Biochemist: A lone tryptophan sits among the helices at this site on the target, a COQ9 C-terminal domain-containing protein from Alphaproteobacteria.

The target sequence is: MQDIKVKDDILLATLPNVVFDGWTDAVIESGAIEAGFDASMAVRAFPDGVNDILAHFADYINRRMATELVDQDLSEKGIGHRLEIAMRVRLAIEAPYREAVRKAMSYYAMPQHAPQGVQVVWKAVDEMWWGCGDDAVDFNYYTKRASLAAVYSATMVYWLNDDSENQEETILFYRRRLIDVVNAVKTRKKIFSKLEDVFCKLGGRQMANGLIKR

The starting minibinder, 66 residues long, is: QLEYRRELSYSAFDIAMELGEVESSPDGDPAYAAFLIARLDRHLAAFQAAVDGELTEEAFNATMRS

Folding the sequences together gives this model.
């Protein structure tokens, strides 16, 4: 059983080296040593190696987002506004690690890793909905998560090459994709249900491609 | 125009969420759903006008009140 602080310390020490070495078991071992642990702590903290540290990276971002959203004044804002605040918060947290995120997305593009990528995306959008006060389980529960998962995935791909101040071009892209989803949901509910099925079976890449149309 | 797009993206999404709740409810009121659809159409049209650089402040304010 490993303390979440130990995993965070190893993760944060590992992230700068991912740029040069990629996501590998060796980079995790180096991170553990740089965090002040012996090399065996890497395997104890992350028994499934890269899969485990990437899941922890996602958890770290989600925990950071949840904490920062508590500090936002979300009262009297509609859900759309609150979701954009959540997206901005996530992008700001991830910005120092953009190259590590790029390599994580490349890792999840491999077919054998895509299912974990889908789970990471789903948990991220689920945390965005919870952080914005949506605690209802209703007939639209899965449609809301799947729709936001598609927008989130497309937005993250767009963000990888966005050098604008405070990621403003990414936010403009996000707004347009959200409106595309709104239009499609209004007129093509059956099509979104099929996209949910495809996303769950094939990973977020397929849905992101379907939503990146201009 | 960017401020109008921002506010209309919020309002369109919020209307779409309420419409989904009404349509998914067994006791959902069809007349209220029709009202929400009409409202959503107006907000989406205004959003597109803002994208095109053609939305006046008067039209924006009228849309947000509707």
């Amino acid at each position: 059983m490993q303390d979440i602080k130990v995993k965070d310390d190893i993760l944060l020490a590992t992230l700068p080296n991912v740029v040069f070495d990629g996501w590998t078991d060796a980079v995790i071992e180096s991170g553990a040593i740089e965090a002040g642990f012996d090399a065996s702590m890497a395997v104890r903290a992350f028994p499934d190696g890269v899969n485990d540290i990437l899941a922890h990276f996602a958890d770290y971002i989600n925990r950071r987002m949840a904490t920062e959203l508590v500090d936002q004044d979300l009262s009297e804002k509609g859900i759309g506004h609150r979701l954009e605040i959540a997206m901005r918060v996530r992008l700001a947290i991830e910005a120092p690690y953009r190259e590590a995120v790029r390599k994580a997305m490349s890792y999840y593009a491999m077919p054998q890793h895509a299912p974990q990528g889908v789970q990471v995306v789903w948990k991220a959008v689920d945390e965005m909905w919870w952080g914005c006060g949506d605690d209802a389980v209703d007939f639209n529960y899965y449609t809301k998560r799947a729709s936001l998962a598609a927008v989130y995935s497309a937005t993250m791909v767009y963000w990888l090459n966005d050098d604008s101040e405070n990621q403003e071009e990414t936010i403009l892209f996000y707004r347009r994709r959200l409106i595309d989803v709104v239009n499609a949901v209004k007129t093509r509910k059956k099509i979104f249900s099929k996209l949910e099925d495809v996303f769950c079976k094939l990973g977020g890449r397929q849905m992101a491609n379907g939503l990146i149309k201009r | 125009q960017l401020e109008y797009r921002r506010e209309l993206s919020y309002s369109a999404f919020d209307i779409a969420m309420e419409l989904g709740e009404v349509e998914s409810s067994p006791d959902g009121d069809p007349a209220y759903a029709a009202f929400l659809i009409a409202r959503l159409d107006r907000h989406l049209a205004a959003f597109q006008a803002a994208v095109d650089g053609e939305l006046t402040e008067e039209a924006f304010n009228a849309t947000m009140r509707s």

Structural biologist: Every contact and outcome here is computed from predicted structures and their interfaces, not measured.

Biochemist: What does A12I do in the binder's first helix?

Structural biologist: A12 only grazes the target's I179 and V182. The substitution is predicted to impair binding, so the start remains the working design. The mutant cannot be placed reliably on the target, leaving no contacts to explain why.

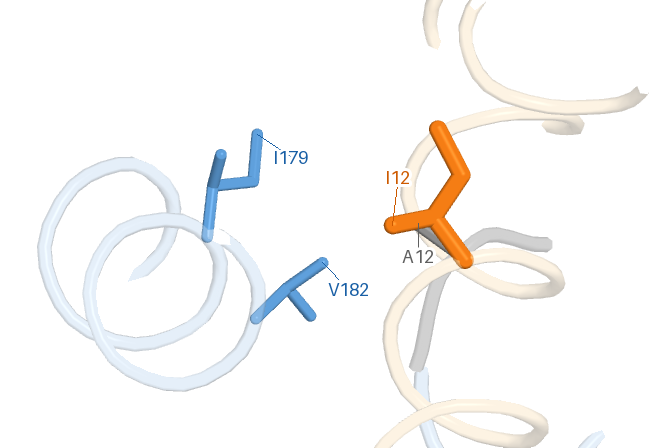
A12I beside target I179 and V182, with the old side chain gray, the new one orange and target residues blue. Dashes in these pictures mark polar contacts in a single prediction; the discussion ignores those that don't recur across predictions.

Biochemist: And F13M with E23Y?

Structural biologist: F13 lies against the target's I79, G80, L83, L178, V182 and that tryptophan, W129, while E23 forms a salt bridge with target K189. The mutant ranks worse and is dropped. Its placement is uncertain, and either the altered hydrophobic fit or the lost charge could be responsible.

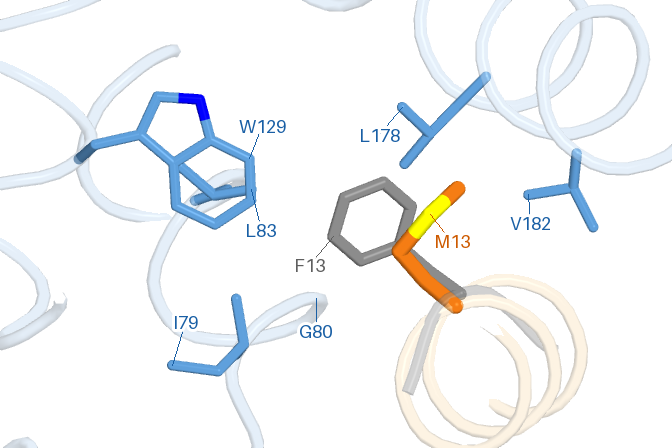
F13M overlaid on the earlier pose, with target I79, G80, L83, W129, L178 and V182.

Biochemist: What about L40F and D41V, in the second helix?

Structural biologist: L40 rests on target V182 and K186, and D41 pairs with that lysine's charge. Predicted binding is far weaker, so neither is kept. No dependable binding mode emerges. Valine cannot form the salt bridge and phenylalanine may crowd its neighbors, but their effects cannot be separated.

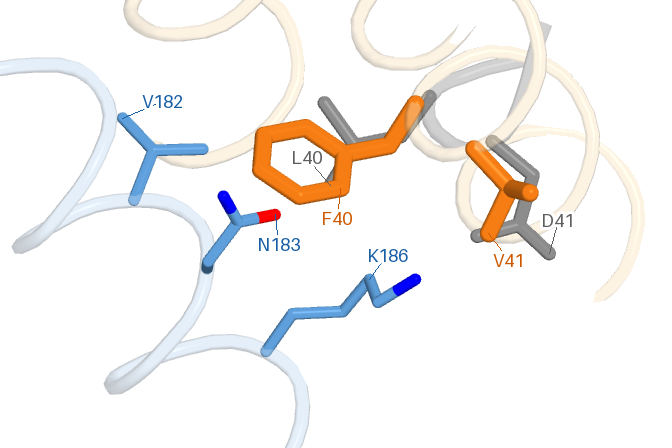
L40F and D41V overlaid on the earlier pose, with target V182, N183 and K186.

Biochemist: How do R5L and F13V fare?

Structural biologist: R5 brushes target L172, and F13 occupies the hydrophobic patch around target W129. This mutant ranks better and becomes the working design. L5 skims target R175, V13 keeps only target G80 and L178, and the binder's M17 gains contact with target I79. A compact valine may let the helix settle, or removing arginine may ease repulsion from a basic surface.

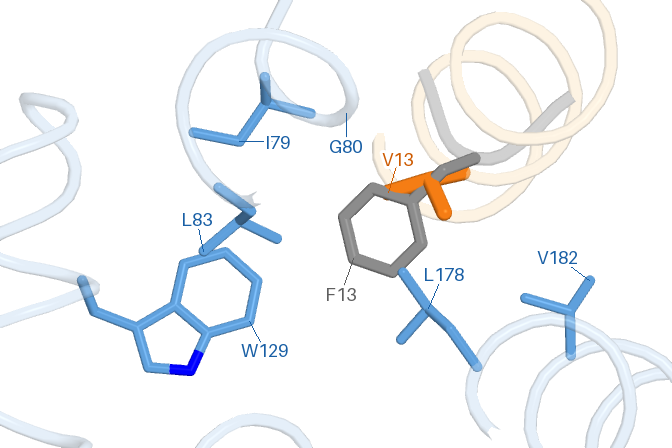
F13V among target I79, G80, L83, W129, L178 and V182.

Biochemist: What happens with I37D?

Structural biologist: I37, in the second helix, has no consistent partner on the target. The substitution is predicted to improve binding greatly and is carried forward. D37 forms a salt bridge with target K186, although the binder's E23 loses its packing against target K189. The likely gain is an extra carboxylate at a lysine that D41 already engages.

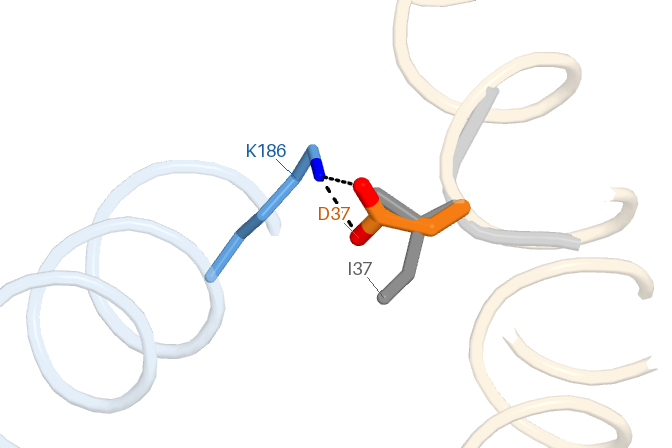
I37D with target K186.

Biochemist: And S24D with L44K?

Structural biologist: S24 touches F139 in a target loop, while L44 lies across target I179, V182, N183 and K186. The mutant ranks far worse and is set aside. D24 keeps its contact and adds a hydrogen bond to target N140. K44 hydrogen-bonds to N183 but gives up I179 and V182 and puts positive charge near K186. That looks the likelier cost, though neither substitution appears alone.

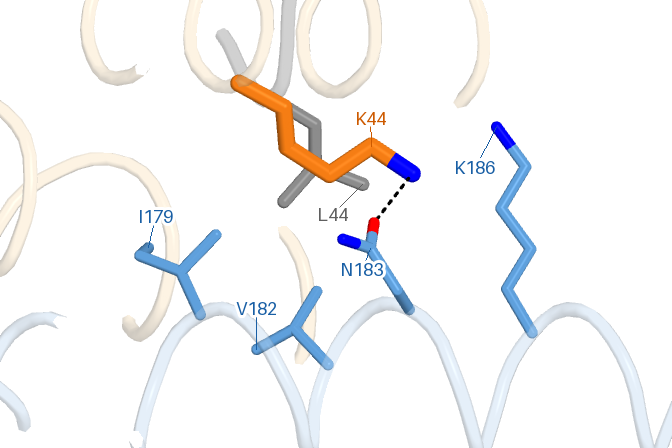
L44K with target I179, V182, N183 and K186.

Biochemist: What do L40E and V51N do?

Structural biologist: L40 covers target V182 and K186, and V51, further along the second helix, just reaches target R176. Predicted binding is far weaker, and the working design stands. The mutant has no trustworthy pose. Both substitutions make a hydrophobic side chain polar, and burying glutamate against V182 may cost more than a nearby lysine repays.

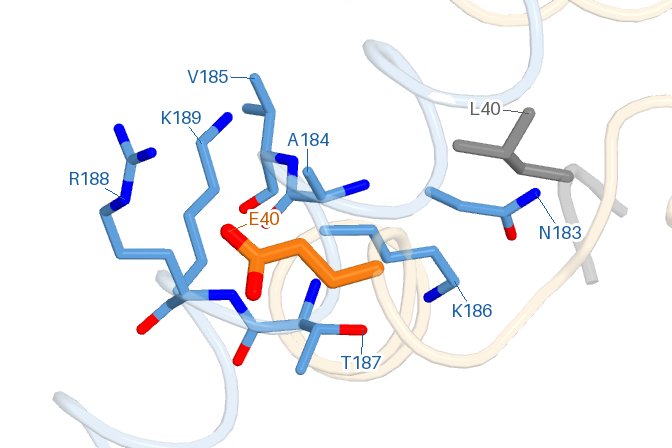
L40E overlaid on the earlier pose, with target residues N183 through K189.

Biochemist: How about Y10G with F47H?

Structural biologist: Y10 sits against target G80, H81 and E84 and hydrogen-bonds to that glutamate. F47 leans on target R176 and I179. The pair is predicted to impair binding severely and is discarded. G10 scarcely reaches G80 and H81, and H47 retains only I179. Lost aromatic packing is a plausible cause, and glycine may also loosen the first helix.

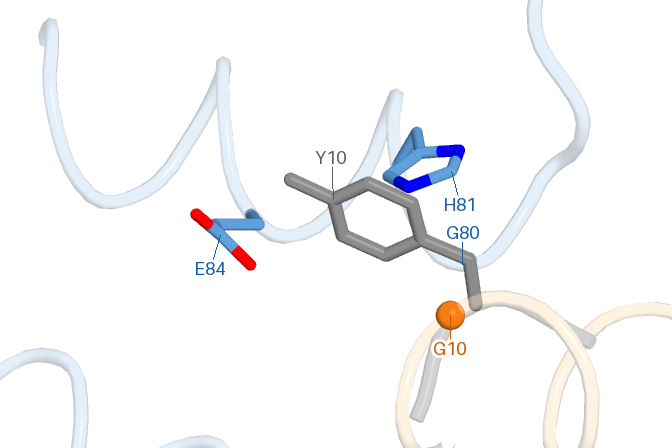
Y10G with target G80, H81 and E84.

Biochemist: And L40A with D41W?

Structural biologist: L40 still contacts target V182 and K186, and D41 still bridges to K186. This mutant ranks far worse, so both old residues stay. Its position is unresolved, but alanine probably leaves a gap and tryptophan removes a charge partner. Every mutant so far at position 40 carries another substitution, so the case for leucine is suggestive only.

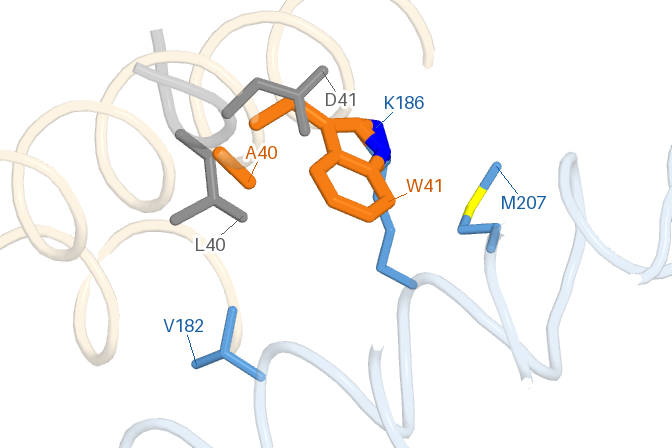
D41W and L40A with target V182, K186 and M207.

Biochemist: What comes of L5E and R6E?

Structural biologist: L5 hardly meets target R175, while R6 presses against it, positive beside positive. Predicted binding is stronger, and both substitutions join the working design. E5 forms a salt bridge with target R176, and E6 forms one with R175 while keeping the packing. Trading repulsion for attraction probably outweighs E6's closeness to the target's acidic E84.

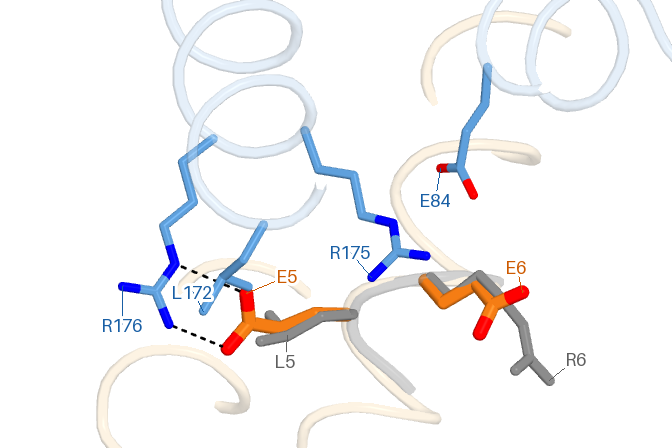
R6E and L5E with target E84, L172, R175 and R176.

Biochemist: What does E6N do?

Structural biologist: E6 has that salt bridge to target R175, with target E84 nearby. The mutant ranks worse, so glutamate stays. N6 still lies against R175 and hydrogen-bonds to it, but is neutral. Since this substitution comes alone, it suggests that negative charge here is worth more than a polar contact.

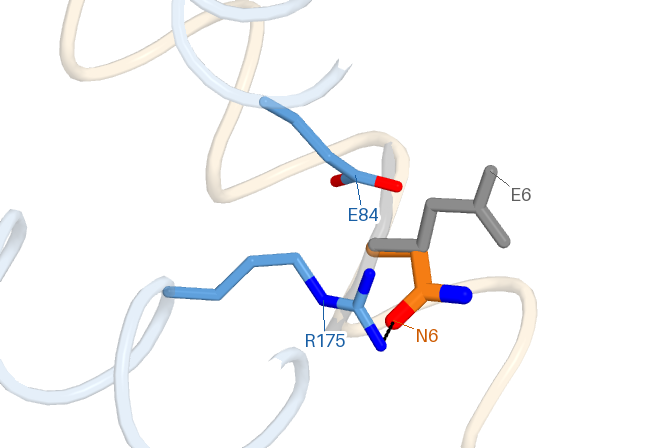
E6N with target E84 and R175.

Biochemist: And G20T with D41E?

Structural biologist: G20, in the first helix, lightly touches target N140, and D41 pairs with target K186. Predicted binding is about the same, and the working design is unchanged. T20 rests against N140, while E41 bridges to both K186 and target K190. The conserved charge may explain the tolerance, but the added contacts bring no evident benefit.

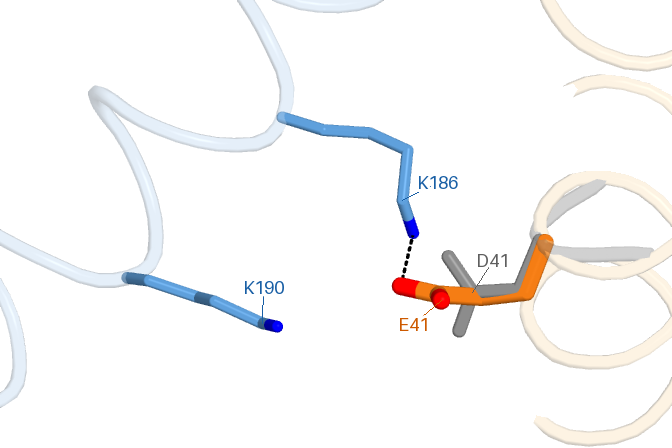
D41E with target K186 and K190.

Biochemist: What about A12I now, together with S24A?

Structural biologist: A12 grazes target I179, and S24 touches target F139. The mutant ranks about level and is not adopted. I12 fits against target I179 and V182, and A24 keeps F139. A12I alone ranks worse in the starting design, so its effect may depend on the surrounding sequence, S24A included.

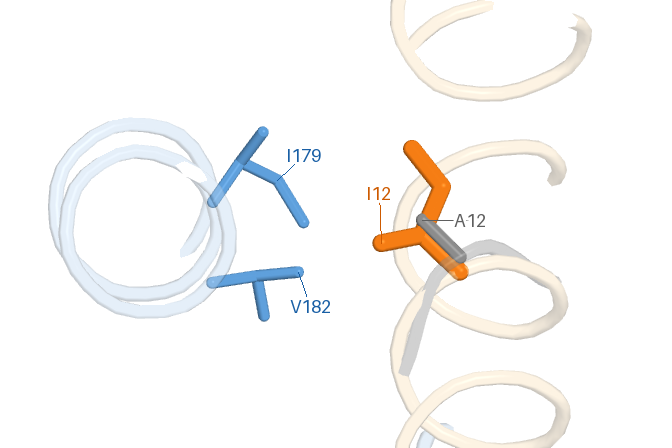
A12I with target I179 and V182.

Biochemist: How does V51I fare?

Structural biologist: V51 now lies against target R176. Predicted binding is essentially unchanged, so valine stays. I51 meets the same arginine, and its extra carbon apparently finds nothing more to cover.

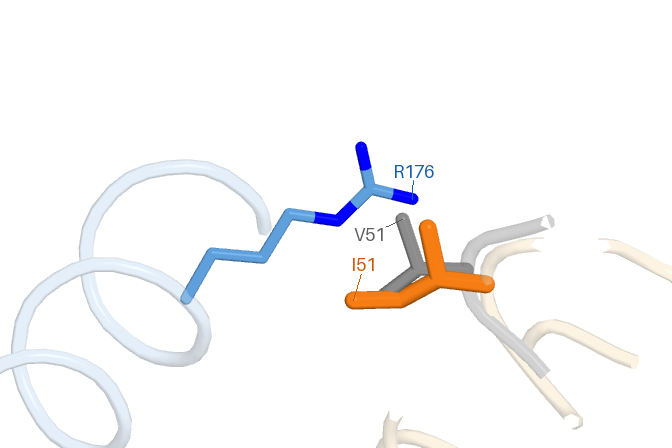
V51I with target R176.

Biochemist: And S9A with F47Y?

Structural biologist: S9 contacts target R175 and I179, and F47 contacts target R176 and I179. The pair is predicted to impair binding and is left out. A9 keeps serine's partners, but Y47 and the binder's V51 both lose R176, and its V13 loses target L178. The added hydroxyl may shift the second helix, though S9A could contribute.

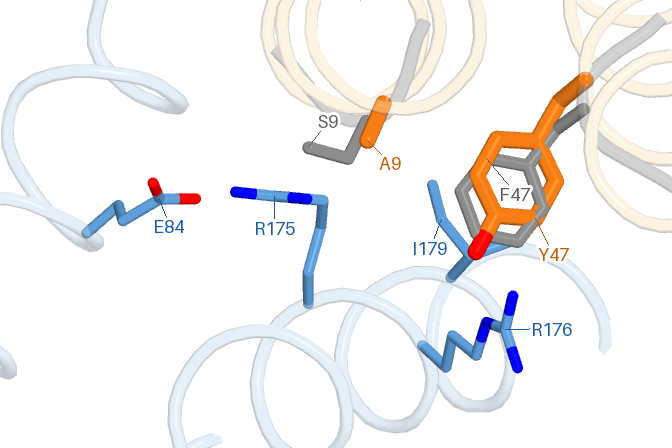
S9A and F47Y with target E84, R175, R176 and I179.

Biochemist: Which design ranks best overall?

Structural biologist: The working design carrying R5E, R6E, F13V and I37D relative to the start. Its predicted binding is far stronger, and its interface is modelled with confidence.

Its sequence is: QLEYEEELSYSAVDIAMELGEVESSPDGDPAYAAFLDARLDRHLAAFQAAVDGELTEEAFNATMRS

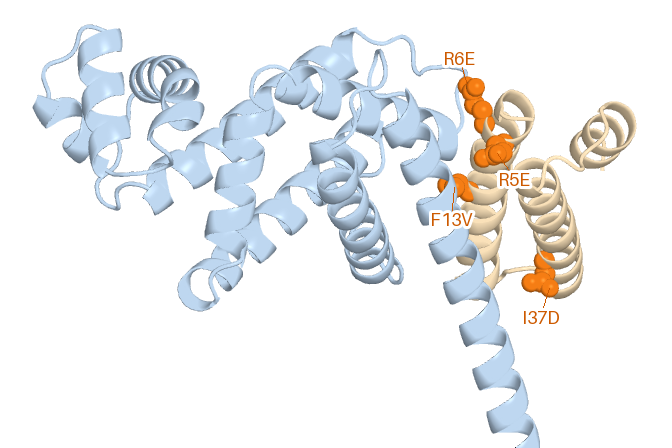
The final complex, with the target pale blue, the binder pale orange and side chains that differ from the start as orange spheres.

Biochemist: So what does this target want from a binder?

Structural biologist: The predictions favor acidic side chains around a hydrophobic center. Binder E5 and E6 meet target R176 and R175, D37 and D41 share target K186, and E23 reaches target K189. The evidence is cleanest at positions 6 and 37, where single substitutions isolate the effect.

In the center they favor aliphatic packing, with V13 and M17 on the patch around target I79, W129 and L178, and L40 and L44 over target V182. Aromatic Y10 and F47 flank this, and D14, never varied, hydrogen-bonds to the target backbone at I79 and G80. The packing preferences are less certain, since they rest on paired substitutions or on contacts alone.

They argue against positive charge facing the target's arginines and lysines, charged replacements for those leucines, and stripping away the aromatic contacts. Extra contacts at positions 12, 20 and 41, or extra bulk at 51, bring no predicted gain in these mutants.